Target, a sialidase family protein from an unclassified Chryseobacterium: MYSVDFYDDHFGIAAGGDYTKQEANVNNIATTHDGGETWQIQASGQNAGYTTCVKIKPGSKGKEIIAVGDRHISYSSDFGKTWKKISDEKGFFVCEWADASTVVFAGNSRIAVLKLKF
Starting design, a 123-residue nanobody: QVQLVETGGGLVQAGGSLRLSCVASGGTSNIIRMGWFRQAPGKERDFVAGIIIIGGRKYYQDSVKGRFTISRDNAKNTVYLQMNSLKPEDTAVYYCKAIVRGSGNPFSSYAVWGRGTLVTVSS

A model of the two together, with the target as the first chain:
Amino acid sequence: MYSVDFYDDHFGIAAGGDYTKQEANVNNIATTHDGGETWQIQASGQNAGYTTCVKIKPGSKGKEIIAVGDRHISYSSDFGKTWKKISDEKGFFVCEWADASTVVFAGNSRIAVLKLKF
Amino acid sequence: QVQLVETGGGLVQAGGSLRLSCVASGGTSNIIRMGWFRQAPGKERDFVAGIIIIGGRKYYQDSVKGRFTISRDNAKNTVYLQMNSLKPEDTAVYYCKAIVRGSGNPFSSYAVWGRGTLVTVSS
């Protein structure tokens, strides 16, 4: 099962994997430019692994994306083509942009807020 | 197999309103987005409005923005298109579309279309 988000009727991103293989990072992220009819694999072997939630930053037109899994929080500024791990914090499963600089994370009876500097 | 059935089309005077319904059945938990398209005589099928199932973000063709509203009732697996301030150029067959997550391949998906419902706007 994978998480999916769309910016508009064209651009979207999906991510996931097998939760029993947390470090597996091959073919676990894809983007679409036709509203989900076709998908292109991105960042295979070049991401932090199993991902439970992806969310596109409001107003970014798909450029800026946060991803979270049990073992990582990661960020892309290039439409999901490359990723940087910005936290090794464990135990988060979901996220939501509260505004253009703030992301809220939840999981394992915890809530965390991350302020991003732009 | 996801199936889509549209209802609510008909004849209406310019300036009037109609509400279309699209009822989804089958593997509806696999639907990732739904939307409305329309096809006027002699034209290609054009996007009208869409909604992402998770999160509920909505999108509109510029020509219908402010006049049409897409909405969803999760309990009924139904997507609506409220069409206000209708114009003769809105005359078309309106189709419901779903993008459905494929089985066995994590990034496969496919489109499902309804049979369409005719909307005629007279001057």

The target sequence may be one domain of a larger protein. Structures and binding effects in this document are all computed; none is measured. Residues are numbered sequentially along each chain.

The target's site joins strands and loops of two characters. One part is acidic and polar: Asp5, Asp8, Asp9 and Glu37, with exposed backbone at Phe6, Asp8, Gly35 and Gly36. The other is mostly nonpolar: Tyr2, Ala14, Ala15, Ile29, Ala30, Trp39 and Ile41. In the starting model, the binder's Arg33 (CDR1), Ile52 and Arg57 (CDR2) and Lys97 (CDR3) face the first part, while Phe107 (CDR3) fills much of the second. Each candidate below is compared with the parent, meaning the best design so far.

The first candidate carries the replacement Lys97Arg, in the binder's CDR3. Does it improve on the parent?

Prediction: it is a poorer predicted binder, and the parent stays. In the parent, Lys97 forms a salt bridge with the target's Glu37. The candidate's model is too uncertain to show what Arg97 does. Both side chains are positively charged, so charge alone does not explain the loss.

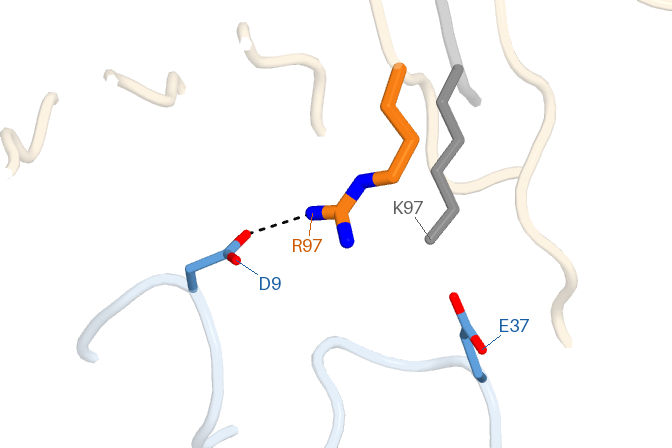
Lys97Arg beside the target's Asp9 and Glu37, with the old side chain in gray, the new one in orange and target residues in blue. The close-ups each come from a single predicted structure, whose polar contacts are dashed; a bond that most other predictions lack is treated as absent in the text.

The next candidate combines Arg33Glu/Ile52Leu/Ser109Arg, touching CDR1, CDR2 and CDR3. How does the trio fare?

Prediction: it is predicted to be very harmful, and the parent is kept. Arg33 packs against Phe6, Asp9 and Gly35 and hydrogen-bonds to the backbone of Asp8 and Gly35; Ile52 packs on Phe6; Ser109 hydrogen-bonds to Trp39 and to the backbone of Gly36. None of these contacts can be placed reliably in the candidate. Putting Glu33 near the target's Asp8 and Asp9 probably brings repulsion, but the three effects cannot be separated.

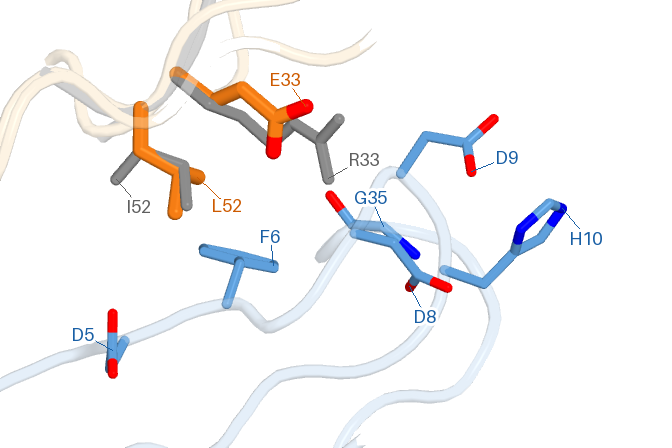
Arg33Glu and Ile52Leu, laid onto the earlier design's pose, near the target's Asp5, Phe6, Asp8, Asp9, His10 and Gly35.

What happens with Arg33Tyr/Ile52Leu/Phe107Leu, again one replacement in each CDR?

Prediction: this candidate is predicted to bind far worse, so the parent does not change. Phe107 is the parent's broadest nonpolar contact, reaching Tyr2, Ala14, Ala15, Asn28, Ile29, Ala30, Trp39 and Ile41. Leu107 is smaller and not aromatic, which may weaken that packing. Tyr33 also gives up a positive charge, and with no dependable pose the blame stays shared.

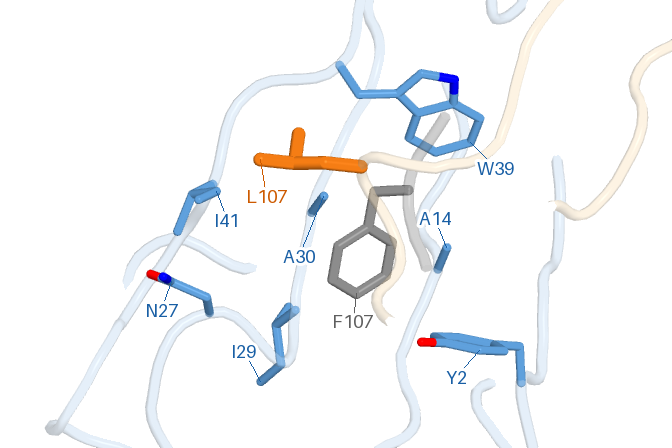
Phe107Leu among the target's Tyr2, Ala14, Asn27, Ile29, Ala30, Trp39 and Ile41.

Now consider Arg33His/Arg101Leu/Pro106Lys, one replacement in CDR1 and two in CDR3. Is the parent surpassed?

Prediction: no; the trio is predicted to diminish binding greatly, and the parent remains. Besides the Arg33 contacts, the parent has Arg101 packed on Tyr2 and Pro106 only grazing that same residue. The candidate's interface cannot be modelled with confidence. One plausible factor is that Lys106 puts a charge beside a largely nonpolar surface, though no single replacement can be held responsible.

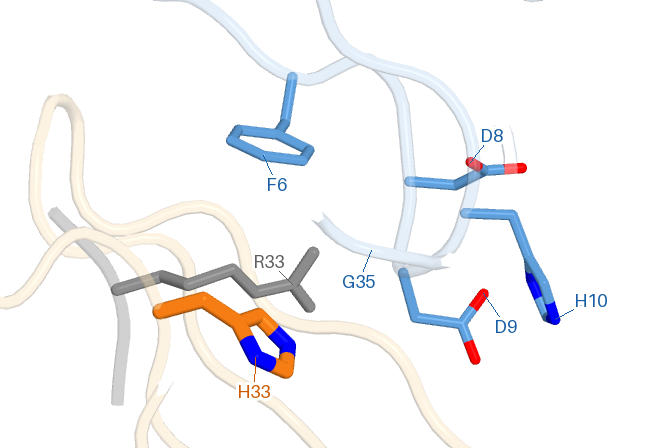
Arg33His near the target's Phe6, Asp8, Asp9, His10 and Gly35.

Position 106 comes up again, this time alone: Pro106Trp in CDR3. Does a large aromatic side chain help there?

Prediction: yes, it is predicted to boost binding, and this candidate becomes the parent. Where Pro106 has only slight contact with Tyr2, Trp106 packs across Met1, Ala14, Ala15, Gly16, Gly17, Asn27, Asn28, Ile29, Ala30 and Ile41, and hydrogen-bonds to the backbone of Asn27. Phe107 gives up its packing on Ala14, Asn28 and Ile29, while its backbone gains a hydrogen bond to Trp39. The likely benefit is the much larger nonpolar surface that Trp106 buries.

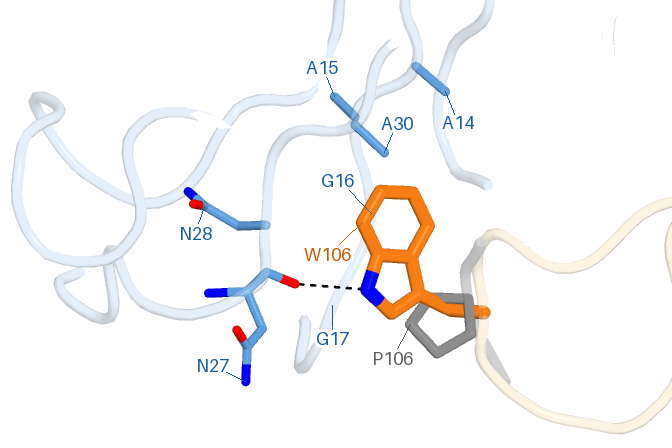
Pro106Trp with the target's Ala14, Ala15, Gly16, Gly17, Asn27, Asn28 and Ala30.

With Trp106 in place, Arg33Leu/Ile99Val pairs a CDR1 replacement with one in CDR3. What is the effect?

Prediction: the pair is a far poorer predicted binder, and the parent holds. In this parent, Arg33 packs on Phe6 and hydrogen-bonds to the backbone of Asp8, while Ile99 packs on Gly36. No reliable interface is modelled for the pair. Leu33 can neither make that hydrogen bond nor offer a positive charge to nearby acids, a probable cost; the share due to Val99 is unknown.

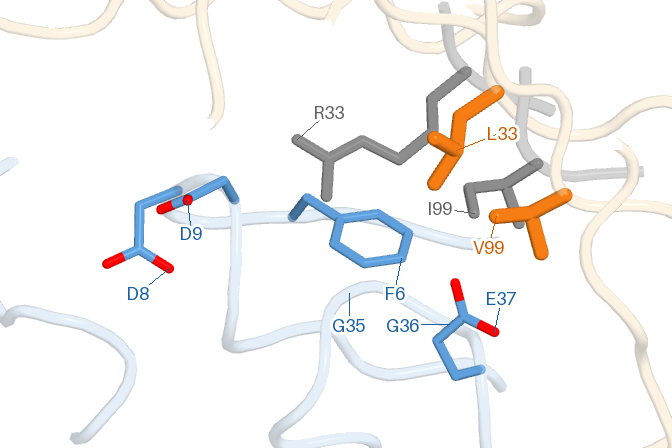
Arg33Leu and Ile99Val near the target's Phe6, Asp8, Asp9, Gly35, Gly36 and Glu37.

Can a small polar side chain serve at the same CDR1 position? The candidate is Arg33Ser, on its own.

Prediction: it is predicted to be severely harmful, and the parent stays in place. This single replacement shows that position 33 matters by itself. Ser33 can still hydrogen-bond, but it is short and uncharged, so it probably cannot replace Arg33's contacts with Phe6 and Asp8. The new contacts themselves are not resolved.

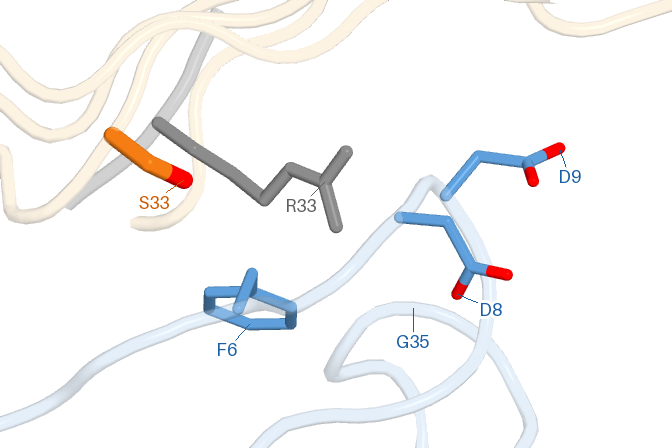
Arg33Ser near the target's Phe6, Asp8, Asp9 and Gly35.

Next is Phe107Tyr in CDR3, which keeps the aromatic ring and adds a hydroxyl. Does it matter?

Prediction: it is predicted to be harmless, with binding about the same, and it is not carried forward. Tyr107 keeps the packing on Ala30, Trp39 and Ile41 and the backbone hydrogen bond to Trp39. Elsewhere, Arg33 gains a hydrogen bond to the backbone of Gly35. The preserved aromatic packing fits the neutral result.

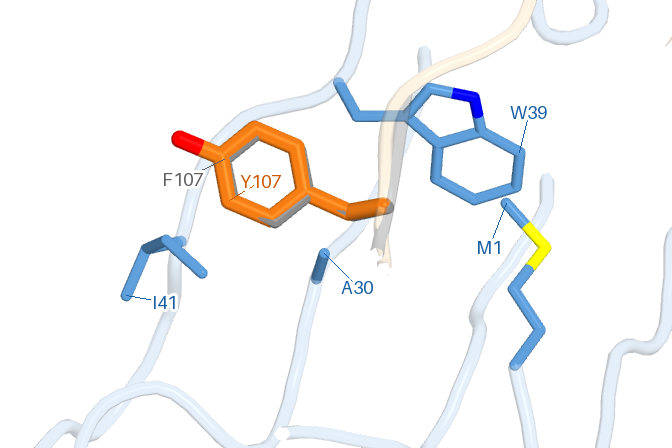
Phe107Tyr with the target's Met1, Ala30, Trp39 and Ile41.

In CDR2, Ile52Met exchanges one nonpolar side chain for a more flexible one. Better or worse?

Prediction: neither, as the candidate is predicted to bind about as well as the parent, which is retained. Met52 still packs on Phe6, and the binder's Ile32 shifts its packing from Phe6 to Val4. One nonpolar contact replacing another is a reasonable explanation.

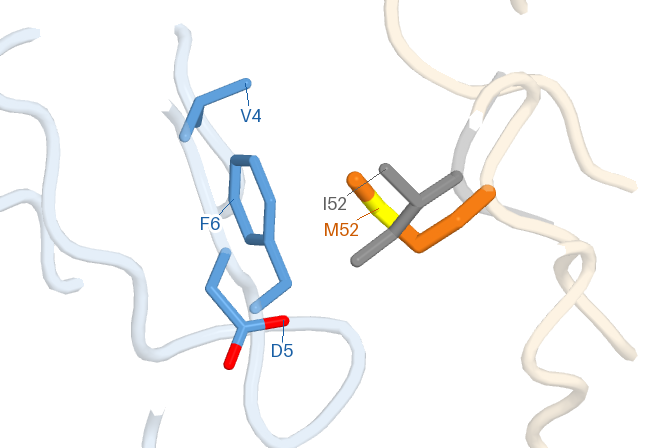
Ile52Met beside the target's Val4, Asp5 and Phe6.

Arg33Lys changes the CDR1 side chain but keeps its positive charge. Is that enough?

Prediction: it is more than enough; this is a better predicted binder and the new parent. Arg33 packs on Phe6 and hydrogen-bonds to the backbone of Asp8. Lys33 packs on Phe6 and Gly35, forms a salt bridge with Asp9 and hydrogen-bonds to the backbone of Gly35. Phe37 of the framework also gains packing on Asp9, while Tyr59 loses a hydrogen bond to the backbone of Phe6 and its packing on Tyr7. The new salt bridge probably outweighs those losses.

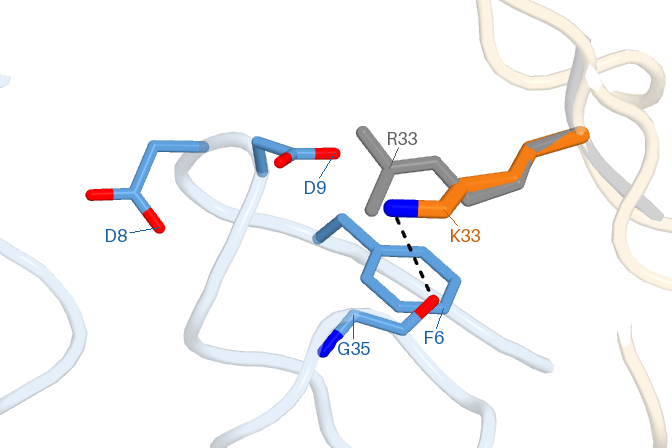
Arg33Lys with the target's Phe6, Asp8, Asp9 and Gly35.

The CDR2 replacement Gly55Asp places an acid where the parent has no steady target contact. How does it do alone?

Prediction: it is predicted to diminish binding sharply, leaving the parent as it was. Asp55 forms a salt bridge with the target's Lys55 but also sits near Asp5, a like charge. Packing of Phe37 on Asp9 and of Trp106 on Met1 and Ala30 disappears. Repulsion from Asp5 may offset the gain at Lys55.

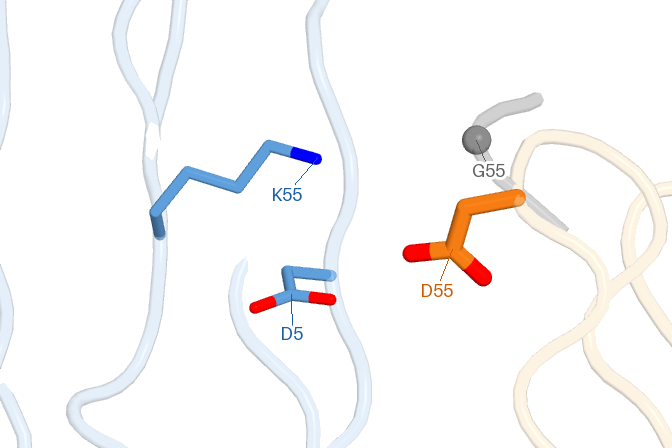
Gly55Asp beside the target's Asp5 and Lys55.

The same Gly55Asp now arrives with company: Gly55Asp/Arg57Lys/Ala111Lys, two in CDR2 and one in CDR3. Does the answer change?

Prediction: it does, since the trio is predicted to bind better, and all three replacements enter the parent. Asp55 has the same mixed surroundings as before. Lys57 keeps Arg57's salt bridge with Asp5 and adds a hydrogen bond to the backbone of Phe6. Lys111 keeps Ala111's packing on Glu37 and adds a salt bridge with it. Extra positive charge facing target acids may compensate for Asp55, but how the gain divides between Lys57 and Lys111 is untested.

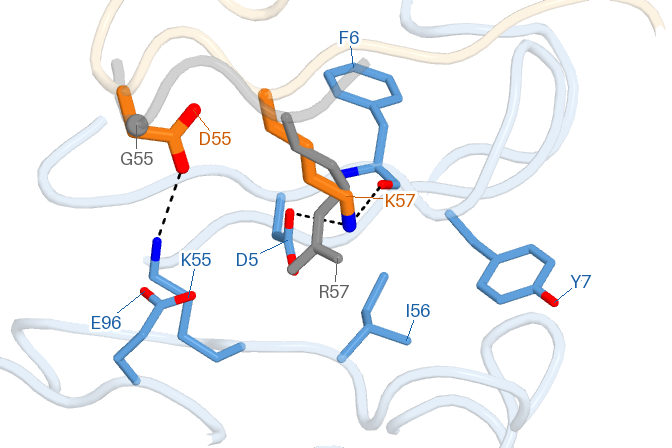
Arg57Lys and Gly55Asp near the target's Asp5, Phe6, Tyr7, Lys55, Ile56 and Glu96.

What follows from Tyr59Asp/Arg101Ile/Ser109Lys, one replacement in CDR2 and two in CDR3?

Prediction: this is a much poorer predicted binder, and the parent stands. Tyr59 packs on Phe6 and Asp8, Arg101 makes slight contact with Met1, and Ser109 hydrogen-bonds to Trp39 and to the backbone of Gly36 and Glu37. The candidate gives no trustworthy pose. Asp59 would put a negative charge close to Asp8, a likely problem, yet the other two replacements could also contribute.

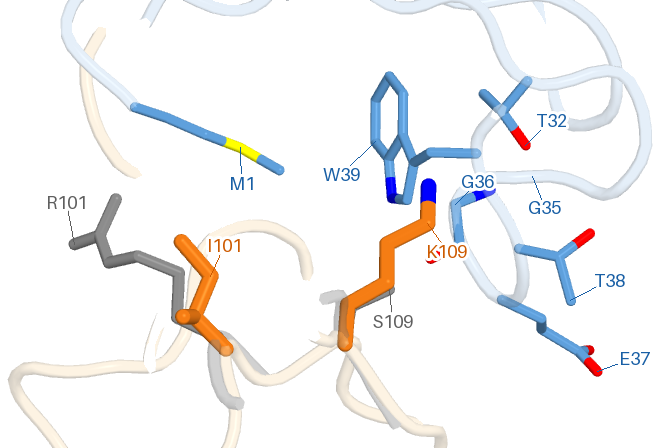
Ser109Lys and Arg101Ile, laid onto the earlier design's pose, near the target's Met1, Thr32, Gly35, Gly36, Glu37, Thr38 and Trp39.

Arg101 has little contact with the target. Can Arg101Thr, alone in CDR3, replace it safely?

Prediction: no, it is predicted to be strongly harmful, and the parent is unchanged. Thr101 actually packs on Met1, and Phe107 regains packing on Ala14, Asn28 and Ile29. Against that, Ile32 loses Val4, Lys33 loses its packing on Gly35 and Trp106 loses Gly17. These modest exchanges do not clearly explain so large a drop.

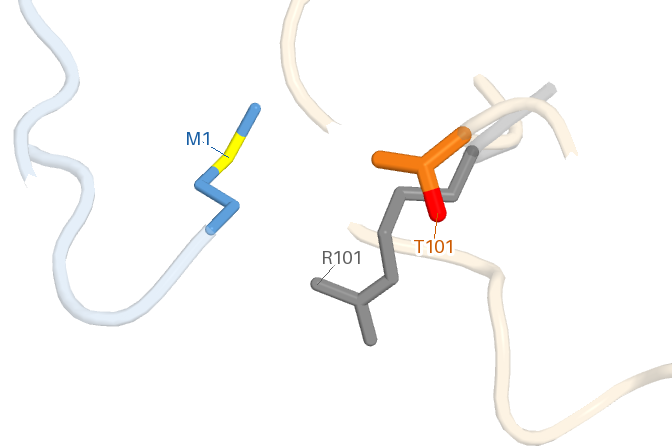
Arg101Thr beside the target's Met1.

Finally, Tyr59Leu/Phe107Tyr joins a CDR2 replacement to the CDR3 replacement seen earlier. Does the pair gain anything?

Prediction: yes, the pair is predicted to be helpful, and both replacements are carried forward. Leu59 keeps Tyr59's packing on Asp8 but loses Phe6. Tyr107 keeps Trp39 and Ile41 and adds Ala30. Lys33 loses its packing on Gly35, and Trp106 loses Ile41. Phe107Tyr was neutral in an earlier parent, so Leu59, the pairing or the changed background may matter; the contacts do not settle which.

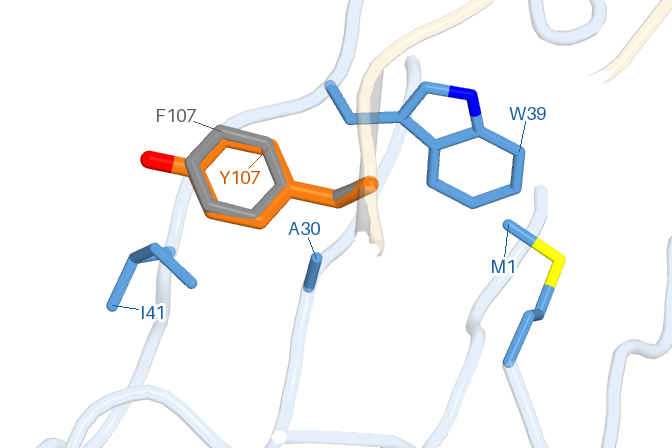
Phe107Tyr with the target's Met1, Ala30, Trp39 and Ile41.

This last candidate is the best design overall, and it is predicted to bind far better than the starting one. It carries Arg33Lys/Gly55Asp/Arg57Lys/Tyr59Leu/Pro106Trp/Phe107Tyr/Ala111Lys.

Final design: QVQLVETGGGLVQAGGSLRLSCVASGGTSNIIKMGWFRQAPGKERDFVAGIIIIDGKKLYQDSVKGRFTISRDNAKNTVYLQMNSLKPEDTAVYYCKAIVRGSGNWYSSYKVWGRGTLVTVSS

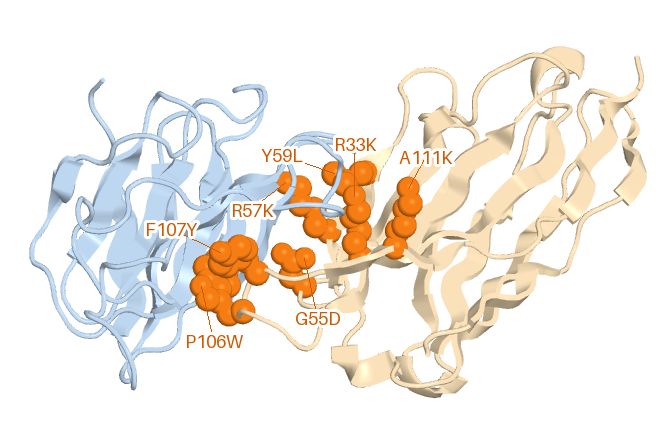
The whole final complex, with the target in pale blue, the binder in pale orange and the side chains that differ from the start shown as orange spheres.

What does this target want from a binder? The predictions favor positive side chains facing its acids, and they favor lysine in particular. Lys33 pairs with Asp9, Lys57 with Asp5, and Lys97 and Lys111 with Glu37. Position 33 is the most demanding: serine alone is severely harmful, and glutamate, tyrosine, histidine and leucine appear only in failing combinations. At 97, even arginine is predicted to be worse than lysine.

The nonpolar part favors broad aromatic side chains. Trp106 gives a clear predicted gain by itself, and position 107 accepts phenylalanine or tyrosine. Position 52 needs a nonpolar side chain packed on Phe6, with isoleucine and methionine about equal. Ser109 is best kept for its hydrogen bonds, since arginine and lysine there occur only in failing groups. Arg101 is also best kept, although its contacts do not show why.

New negative charge near Asp5, Asp8 or Asp9 calls for caution. Asp55 is predicted to be harmful alone and is tolerated only alongside Lys57 and Lys111. Leu59 comes with a predicted gain, but only when paired with Tyr107, so its own value remains open.